# A nanobody against an Oscillospiraceae RNA 2',3'-cyclic phosphodiesterase

This site on the RNA 2',3'-cyclic phosphodiesterase from Oscillospiraceae poses a mixed chemical problem. Its strands present aromatic and aliphatic side chains, while arginines and a few acidic residues lie on the same strands or in nearby loops. A binder has to cover the nonpolar surface and also accommodate the charges around it.

Target sequence: MRLFVALQLPNPVRASLLAAICRMKELGRGNFTRPENLHVTLIFIGETENEEAARQALSLVQGEAFPLSISGLGTFGDLYWAGVEPSPALLNLQRQVAQSFQAAGFQLEHRPYRPHLTLCRQFRPYGVFQADRIAVHPPTCFIERISLMESLRQDGRLRYREVAGQHLT

Starting nanobody: QVQLVESGGGLVQAGGSLRLSCAASGISLSELNLAWYRQDPGKQRALVARIRSSGSINYDDSVKGRFTISRDNAKNTVHLQMNSLKPEDTAVYYCNAELKEFGLEYWGQGTQVTVSS

The predicted pose of the binder on its target:
């Protein structure tokens, strides 16, 4: 099964980000993230058969609840993402999650963490496109939970399913 | 538009060499993990070699000592030097570039390598 650990988003944030997605759909084609799939990844685990070790590693995280700020539209190639503020609390949580899963034997990437929220893959603008003209400023939200997520393909459609959750204090 | 374009495949006799190249446009390869995969008819793609953005390299056991993966960030390319080729190396070879943290993955169209005995 393909696993990752993520922050899920409340409906007011999803609605604001959907407005940005709808604006982009008017300006180009691409593989736009469905509102229910909007998330901020903490770690990517990838293909594994060790679901129970992942559940246990998640349960050992003792992170602090914190405010999450999202703003702006960034790009890398043809991928477009909403910017996520790399607050000390977010970076500390991500480090704790990574350390817990590494201790459980999962092989993780060693790159610096760059928090982001994918809005579109393979974006092809119809004409001249200026990313800084897309308003991305959802309400600040309070993160009290992290999720172990499974990535699935059902009828050719990408679906994310929560396998387990861990509360933050 | 992001594209990966492979070149350098073809027909070669056993014991010969080929150099596969993959050129990227629309994205810089410097931050990406790069790989070569092979596909046999009716099978899933299998990893042949990977070079991470860190410079860390992994090879499938069947090609260790014969194949060398390399990257050229200035030319935005990745290469596979294939030496001491065997008929078993016959396959379609695919260039792969990924950045898993962003959910990015790109594939080339593939290049045929045929090794005759």
């Amino acid at each position: 099964m393909r696993l990752f650990v993520a922050l899920q988003l409340p409906n007011p944030v999803r609605a604001s980000l959907l407005a940005a997605i709808c604006r982009m759909k008017e300006l180009g084609r691409g593989n736009f993230t469905r509102p229910e799939n909007l998330h901020v990844t903490l770690i990517f685990i990838g293909e594994t058969e060790n679901e129970e070790a992942a559940r246990q590693a998640l349960s050992l995280v003792q992170g602090e609840a914190f405010p999450l700020s999202i703003s702006g539209l960034g790009t890398f190639g043809d991928l477009y993402w909403a910017g996520v503020e790399p607050s000390p609390a977010l970076l500390n949580l991500q480090r704790q999650v990574a350390q817990s899963f590494q201790a459980a034997g999962f092989q993780l990437e060693h790159r610096p963490y760059r928090p982001h929220l994918t809005l579109c893959r393979q974006f092809r603008p119809y004409g001249v496109f200026q990313a800084d003209r897309i308003a991305v400023h959802p309400p600040t939200c309070f993160i009290e939970r992290i999720s172990l997520m499974e990535s699935l393909r059902q009828d050719g459609r990408l679906r994310y399913r929560e396998v387990a959750g861990q509360h933050l204090t | 538009q992001v594209q990966l374009v492979e070149s350098g495949g073809g027909l070669v006799q056993a014991g010969g060499s080929l150099r596969l190249s993959c050129a990227a446009s629309g994205i810089s390869l410097s931050e990406l993990n790069l790989a070569w995969y092979r596909q046999d008819p009716g099978k899933q793609r299998a990893l042949v070699a990977r070079i991470r953005s860190s410079g860390s390299i992994n090879y499938d056991d069947s090609v260790k000592g014969r194949f060398t993966i390399s990257r050229d960030n200035a030319k935005n390319t990745v290469h596979l030097q294939m030496n001491s080729l065997k008929p078993e190396d016959t396959a379609v070879y695919y260039c792969n570039a990924e950045l898993k943290e962003f959910g990015l993955e790109y594939w080339g169209q593939g290049t045929q390598v045929t090794v005759s005995s």

Nothing here is measured in a lab: the structures and the effect of each change are computed. Numbering runs sequentially along each chain and follows no antibody scheme. Every substitution is in the nanobody, and each candidate is compared with the parent sequence, the best design up to that point.

## 1. S53F and F102Y

S53F in CDR2 and F102Y in CDR3 are together predicted to strengthen binding. The serine's hydrogen bond to target R111 gives way to a ring lying against that arginine, and nanobody N33 also loses its bond to R111. Y102 keeps the phenylalanine's contacts with target L79, W81 and H116 but leaves R114. Aromatic rings often pair well with arginine, making F53 a plausible contributor, though this candidate cannot separate the two changes. Both enter the parent sequence.

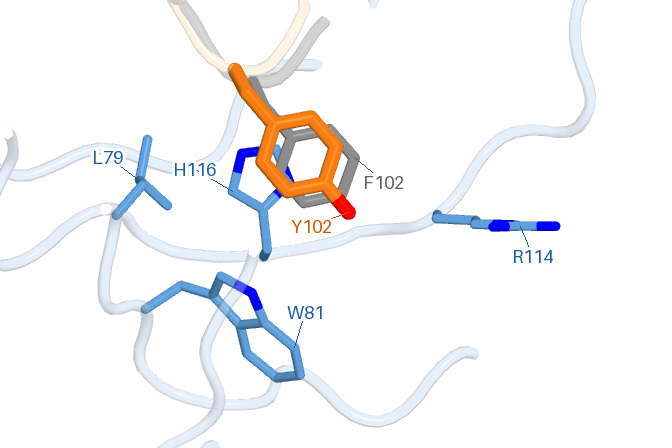
F102Y with target L79, W81, R114 and H116; in the close-ups, old side chains are gray, new ones orange and target residues blue. Each close-up shows one of several predicted models, with close polar atoms joined by dashes; a bond that most other predictions lack is treated as absent in the text.

## 2. G103D

G103D, in CDR3, leaves predicted affinity about level. Glycine makes a backbone hydrogen bond to target R121, whereas aspartate rests against R121 and forms a salt bridge with target R2. Meanwhile, nanobody L99 loses target F76, and Y102 loses target W81. The lost packing may offset the new charge pair. The substitution is not kept.

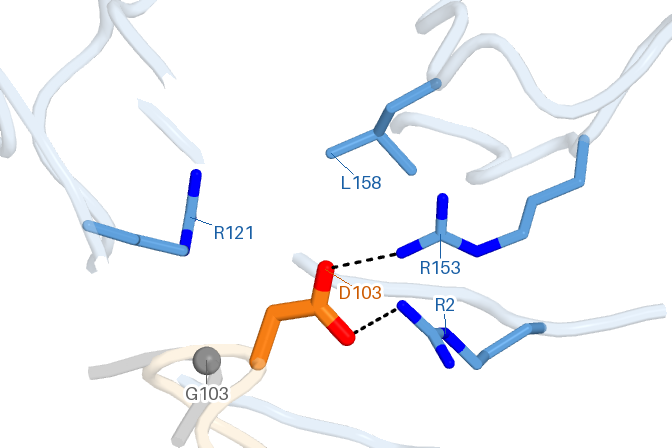
G103D with target R2, R121, R153 and L158.

## 3. K100R

The CDR3 substitution K100R is predicted to be harmless, with no gain. Both side chains lie against F44 on a target strand. Each is long and positively charged, and arginine finds no additional partner, so the parent sequence stays as it is.

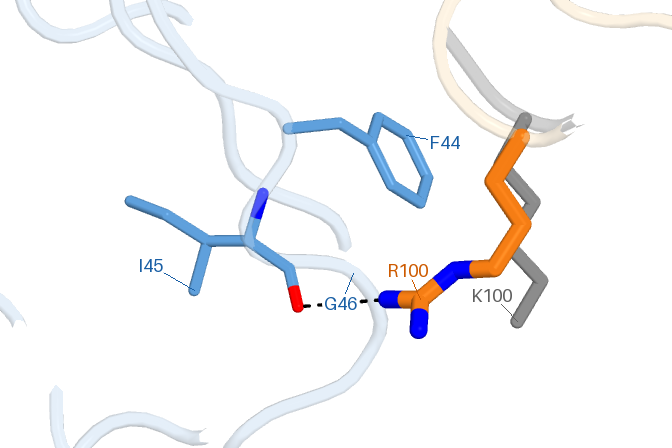
K100R beside target F44, I45 and G46.

## 4. K100R, E101Q and L104I

With K100R, E101Q and L104I, all in CDR3, predicted binding is essentially unchanged. R100 still meets target F44, and isoleucine covers target F76 and L79 as leucine does. Position 101 gives up a salt bridge with target R111, but glutamine leans on that arginine and hydrogen-bonds to the backbone of target P112. This looks like an even exchange of polar contacts. None of the three is kept.

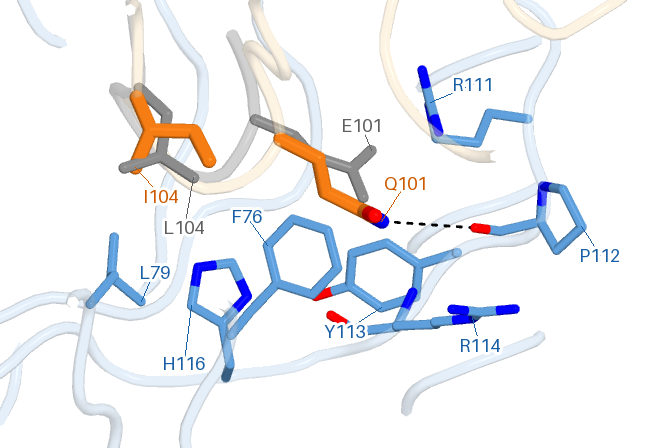
E101Q and L104I with target F76, L79, R111, P112, Y113, R114 and H116.

## 5. L32I, S54L and L104W

Combining L32I in CDR1, S54L in CDR2 and L104W in CDR3 is predicted to be very harmful. The complex is too uncertain for its contacts to be read. In the parent sequence, both leucines touch target F76, L104 also touches target L79, and S54 has no consistent partner. A bulky tryptophan or a differently branched residue at 32 could disturb the fit around F76, but the cause is unresolved. The candidate is dropped.

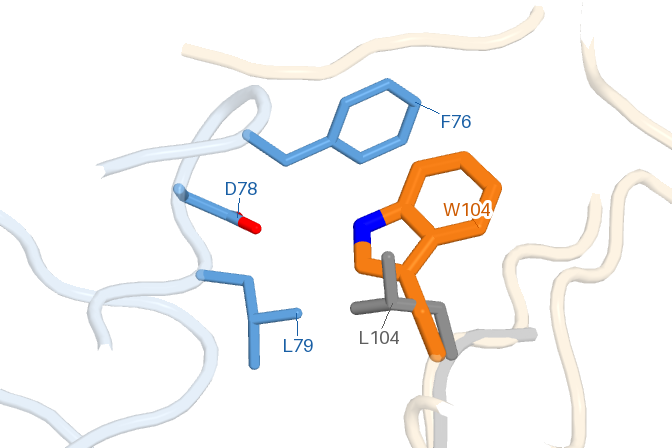
L104W with target F76, D78 and L79.

## 6. G26Y, F53Q and K100I

Predicted affinity is lower with G26Y in CDR1, F53Q in CDR2 and K100I in CDR3. Tyrosine, like glycine, only grazes target G77, and Q53 keeps little of the ring's contact with target R111. I100 retains target F44 and adds E109. Nanobody N33 regains its hydrogen bond to R111, but E101 moves close to the like-charged E109, and Q1 loses target R124. Both the missing ring and the crowded acids could contribute. The parent sequence stands.

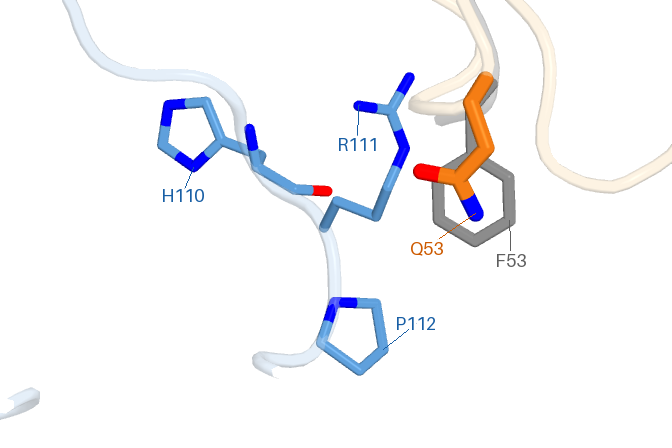
F53Q near target H110, R111 and P112.

## 7. S54G, Y102T and G103N

S54G in CDR2, with Y102T and G103N in CDR3, is predicted to be neutral. Position 54 still has no regular partner. Threonine keeps target L79 but loses W81 and H116, and nanobody L99 leaves target F76. In return, N103 hydrogen-bonds to target R2 and Y160 and rests against R121, while the K100 backbone also bonds to R2. These polar gains may compensate for the smaller side chain at 102. Nothing is carried forward.

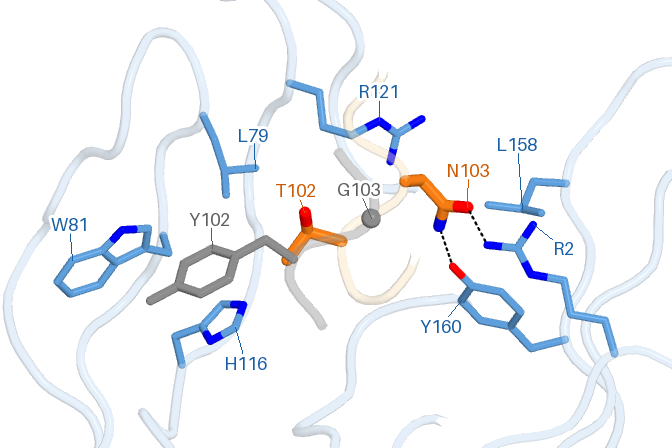
Y102T and G103N with target R2, L79, W81, H116, R121, L158 and Y160.

## 8. L99N, E101Q and G103D

The CDR3 substitutions L99N, E101Q and G103D give higher predicted affinity. N99 keeps target F76 and releases R111. Q101 trades the R111 salt bridge for contact with target R111, Y113 and R114, plus hydrogen bonds to the backbone of P112 and R114. D103 keeps the backbone bond to target R121 and forms salt bridges with both R2 and R121. Nanobody Y102 gains contact with F76 and its own backbone bond to R121.

G103D alone brings no gain in candidate 2, nor does E101Q in the company it has in candidate 4. The benefit may therefore come from L99N or from the way the three settle the loop together. All three join the parent sequence.

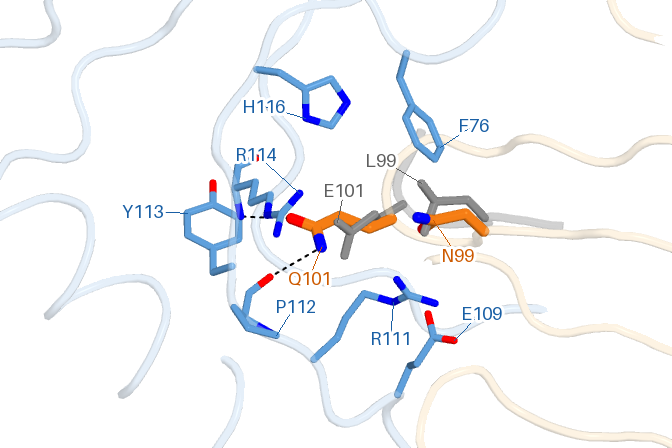
E101Q and L99N with target F76, E109, R111, P112, Y113, R114 and H116.

## 9. I27Y and Y106R

I27Y in CDR1 and Y106R at the end of CDR3 are predicted to weaken binding. Y27 keeps the isoleucine's contacts with target F76 and G77 and adds a hydrogen bond to D78. R106 replaces the tyrosine's hydrogen bond to D78 with a salt bridge, while nanobody D103 loses its salt bridge to target R121. The local contacts look favorable and do not readily explain the decline. Neither substitution is kept.

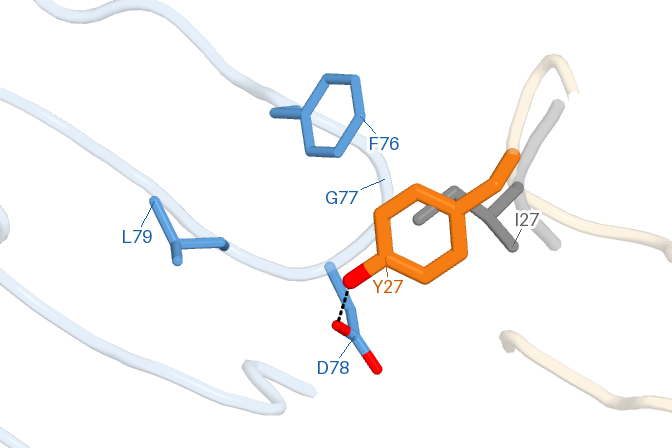
I27Y with target F76, G77, D78 and L79.

## 10. F53Y and D103P

The pair F53Y in CDR2 and D103P in CDR3 is predicted to be harmful. In the current parent sequence F53 touches target H110 and R111, whereas tyrosine touches only R111. Proline retains the backbone bond to target R121 but forfeits both salt bridges, and nanobody E31 leaves target F76. Lost charge pairing, a stiffer loop or the altered ring could each play a part. The pair is set aside.

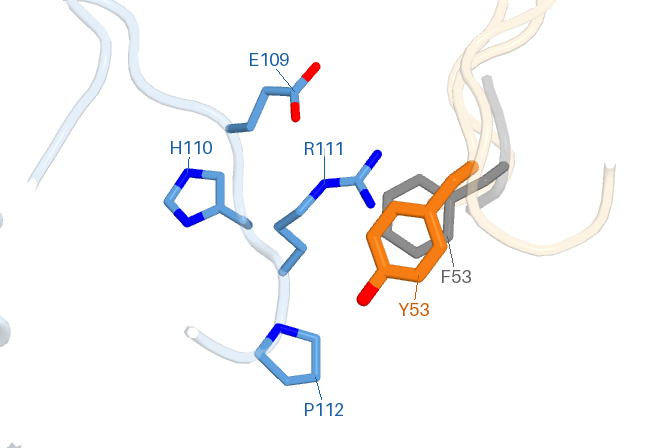
F53Y beside target E109, H110, R111 and P112.

## 11. I27G

Predicted affinity is much lower with I27G in CDR1. Isoleucine covers target F76 and G77, and glycine makes no lasting contact. The nanobody's N-terminus shifts too: V2 loses target G77 and D78, while Q1 exchanges target R124 for Q122 and a backbone bond to D78. This single change suggests that the side chain at 27 both covers nonpolar surface and holds the neighboring framework in place. I27 stays.

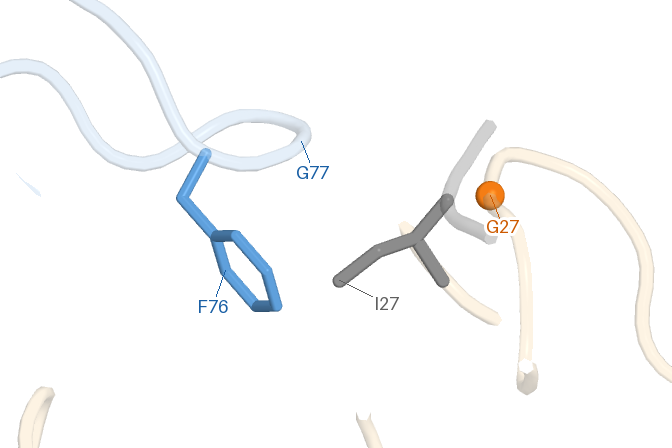
I27G with target F76 and G77.

## 12. I27V

I27V, at the same CDR1 position, is predicted to be harmless. Valine preserves the contacts with target F76 and G77. Set against glycine, this suggests that a small branched hydrophobic side chain is enough and that isoleucine's extra carbon adds little. With no gain, the parent sequence keeps isoleucine.

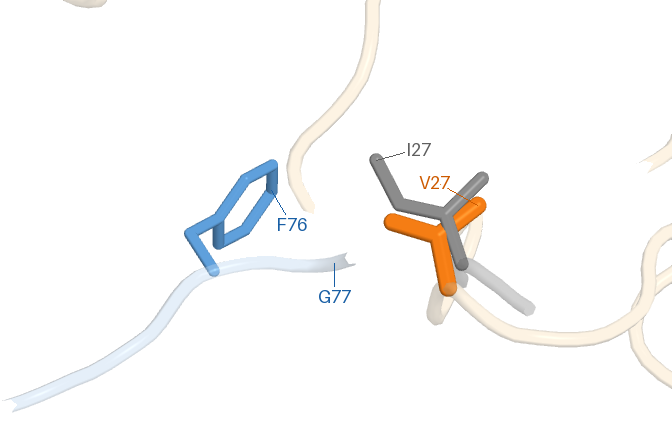
I27V with target F76 and G77.

## 13. N99V, Y102F and L104I

Changing CDR3 with N99V, Y102F and L104I makes little difference to predicted binding. V99 keeps target F76 and adds R111. F102 retains the tyrosine's packing and adds target R114, but lacks the backbone bond to R121. I104 still covers target F76 and L79. Nanobody K100 and Q101 gain backbone bonds to target E109, while Q101 loses its packing against R114. The loop appears to have several comparable arrangements, and asparagine at 99 is dispensable in this one. The parent sequence is retained.

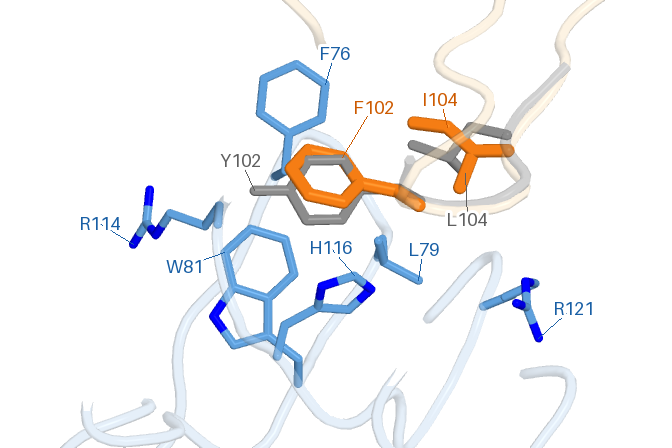
Y102F and L104I with target F76, L79, W81, R114, H116 and R121.

## 14. L104R

L104R, in CDR3, is predicted to weaken binding. Arginine keeps target L79 and forms a salt bridge with D78, but it loses the leucine's contact with F76 and brings positive charge close to target R121. Nanobody E31 also leaves F76. The new charge pair probably cannot repay the lost hydrophobic cover and the repulsion. Leucine remains.

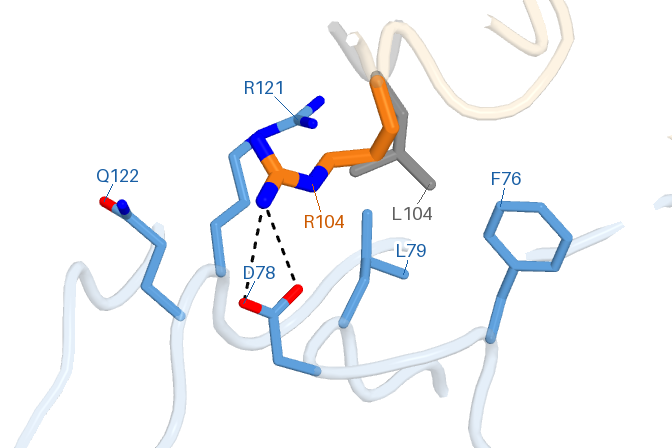
L104R among target F76, D78, L79, R121 and Q122.

## 15. E98Y

E98Y, early in CDR3, has no appreciable predicted effect and is not adopted. Neither side chain engages the target consistently. Nanobody D103 loses its salt bridge to target R121, which suggests that this particular pairing is not essential.

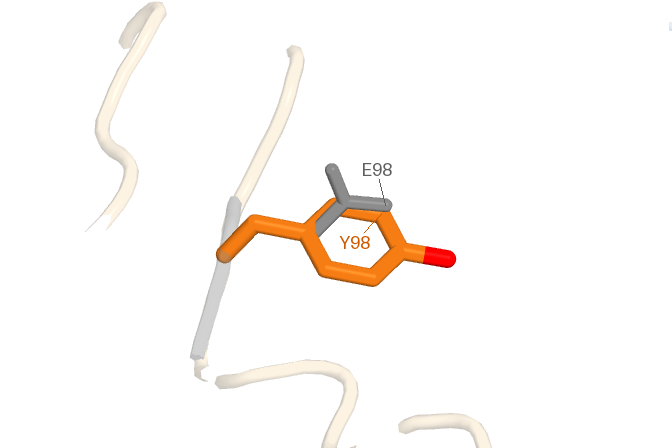
E98Y, with no target residue close enough to draw.

## 16. G26R, E31Y and F53T

G26R and E31Y in CDR1, with F53T in CDR2, are predicted to weaken binding severely. No reliable bound arrangement emerges, so only the old contacts can be described. G26 skims target G77, and F53 lies against target H110 and R111. E31 touches target F76, bonds through its backbone to R111 and forms a salt bridge with R114. Removing an acid and adding a base may suit this arginine-rich site poorly, but the ring at 53 disappears at the same time. All three are discarded.

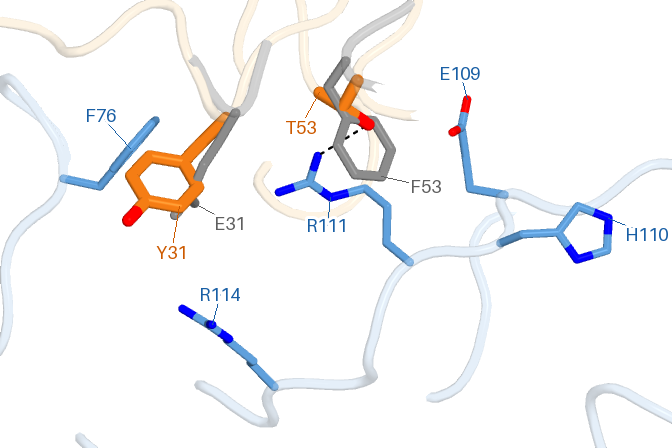
E31Y and F53T with target F76, E109, H110, R111 and R114.

## 17. Y102F

On its own, Y102F in CDR3 is predicted to be neutral. Phenylalanine keeps target F76, L79, W81 and H116 and the backbone bond to R121, and it adds R114. Nanobody D103 gains packing against R121, while E31 loses F76. The hydroxyl thus seems unimportant. That points toward S53F as the useful change in candidate 1, although the surrounding loop differs there. Y102 is retained.

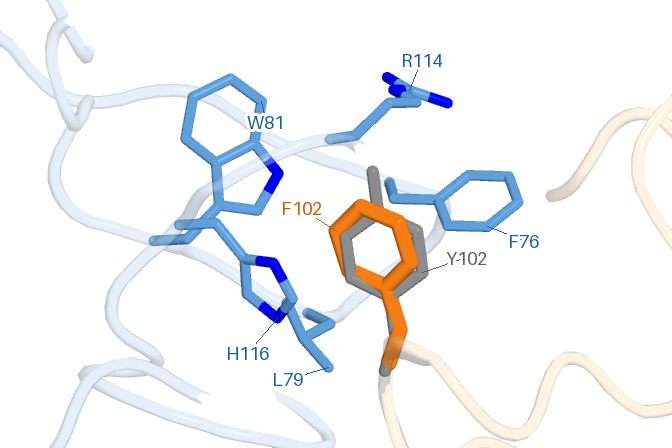
Y102F with target F76, L79, W81, R114 and H116.

## 18. L29I

L29I, in CDR1, is predicted to be helpful. Neither side chain makes sustained contact with the target, and the only change noted is that nanobody E31 leaves target F76. The contacts do not explain the gain, though an effect on the shape of CDR1 is possible. The substitution is kept.

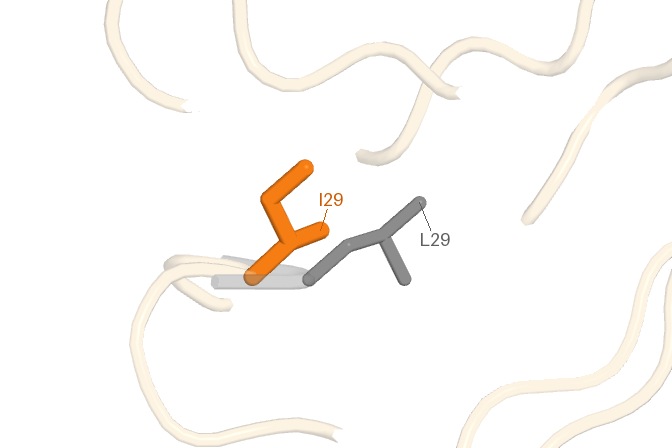
L29I, with no target residue near enough to show.

## The resulting design

Candidate 18 is the best overall, carrying L29I, S53F, L99N, E101Q, F102Y and G103D. Its predicted binding is much stronger than that of the starting nanobody, and its interface is modelled with confidence.

Final nanobody: QVQLVESGGGLVQAGGSLRLSCAASGISISELNLAWYRQDPGKQRALVARIRFSGSINYDDSVKGRFTISRDNAKNTVHLQMNSLKPEDTAVYYCNAENKQYDLEYWGQGTQVTVSS

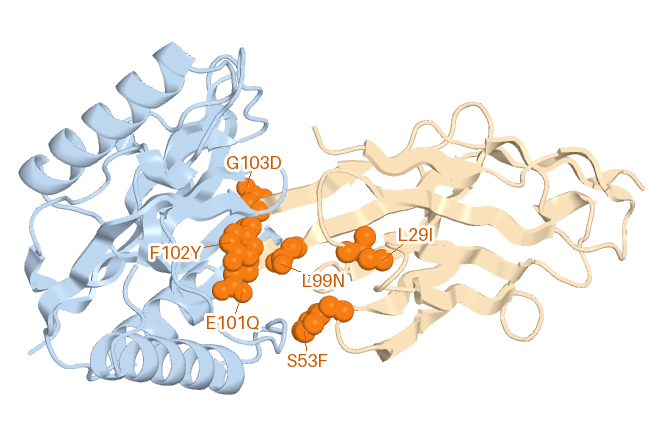
The whole final complex, with the target pale blue, the nanobody pale orange and side chains that differ from the start as orange spheres.

## What this target wants from a binder

The predictions favor close coverage of target F76 and L79. Nanobody positions 27, 32, 99, 102 and 104 converge on F76, and the last two also cover L79. Position 27 suits isoleucine or valine, and 104 suits leucine or isoleucine. Either tyrosine or phenylalanine at 102 reaches target W81 and H116, while threonine is tolerated in one candidate that gains polar contacts nearby.

Around that core, the favored design meets the target's arginines with a phenylalanine at 53 against R111, a glutamate at 31 paired with R114 and an aspartate at 103 paired with R2. A glutamine at 101 bonds to the backbone of the target's P112–R114 loop. The support for these choices comes mostly from combined substitutions, and N99, Q101 and D103 are best treated as a set. Isoleucine is favored at 29 despite having no steady target contact.

The clearest things to avoid are removing the side chain at 27 and placing arginine at 104. Candidates that replace F53, or put tryptophan at 104, are also predicted to bind less well, though always with other changes present. An added salt bridge is no guarantee here: both candidates that pair a new arginine with target D78 have lower predicted affinity.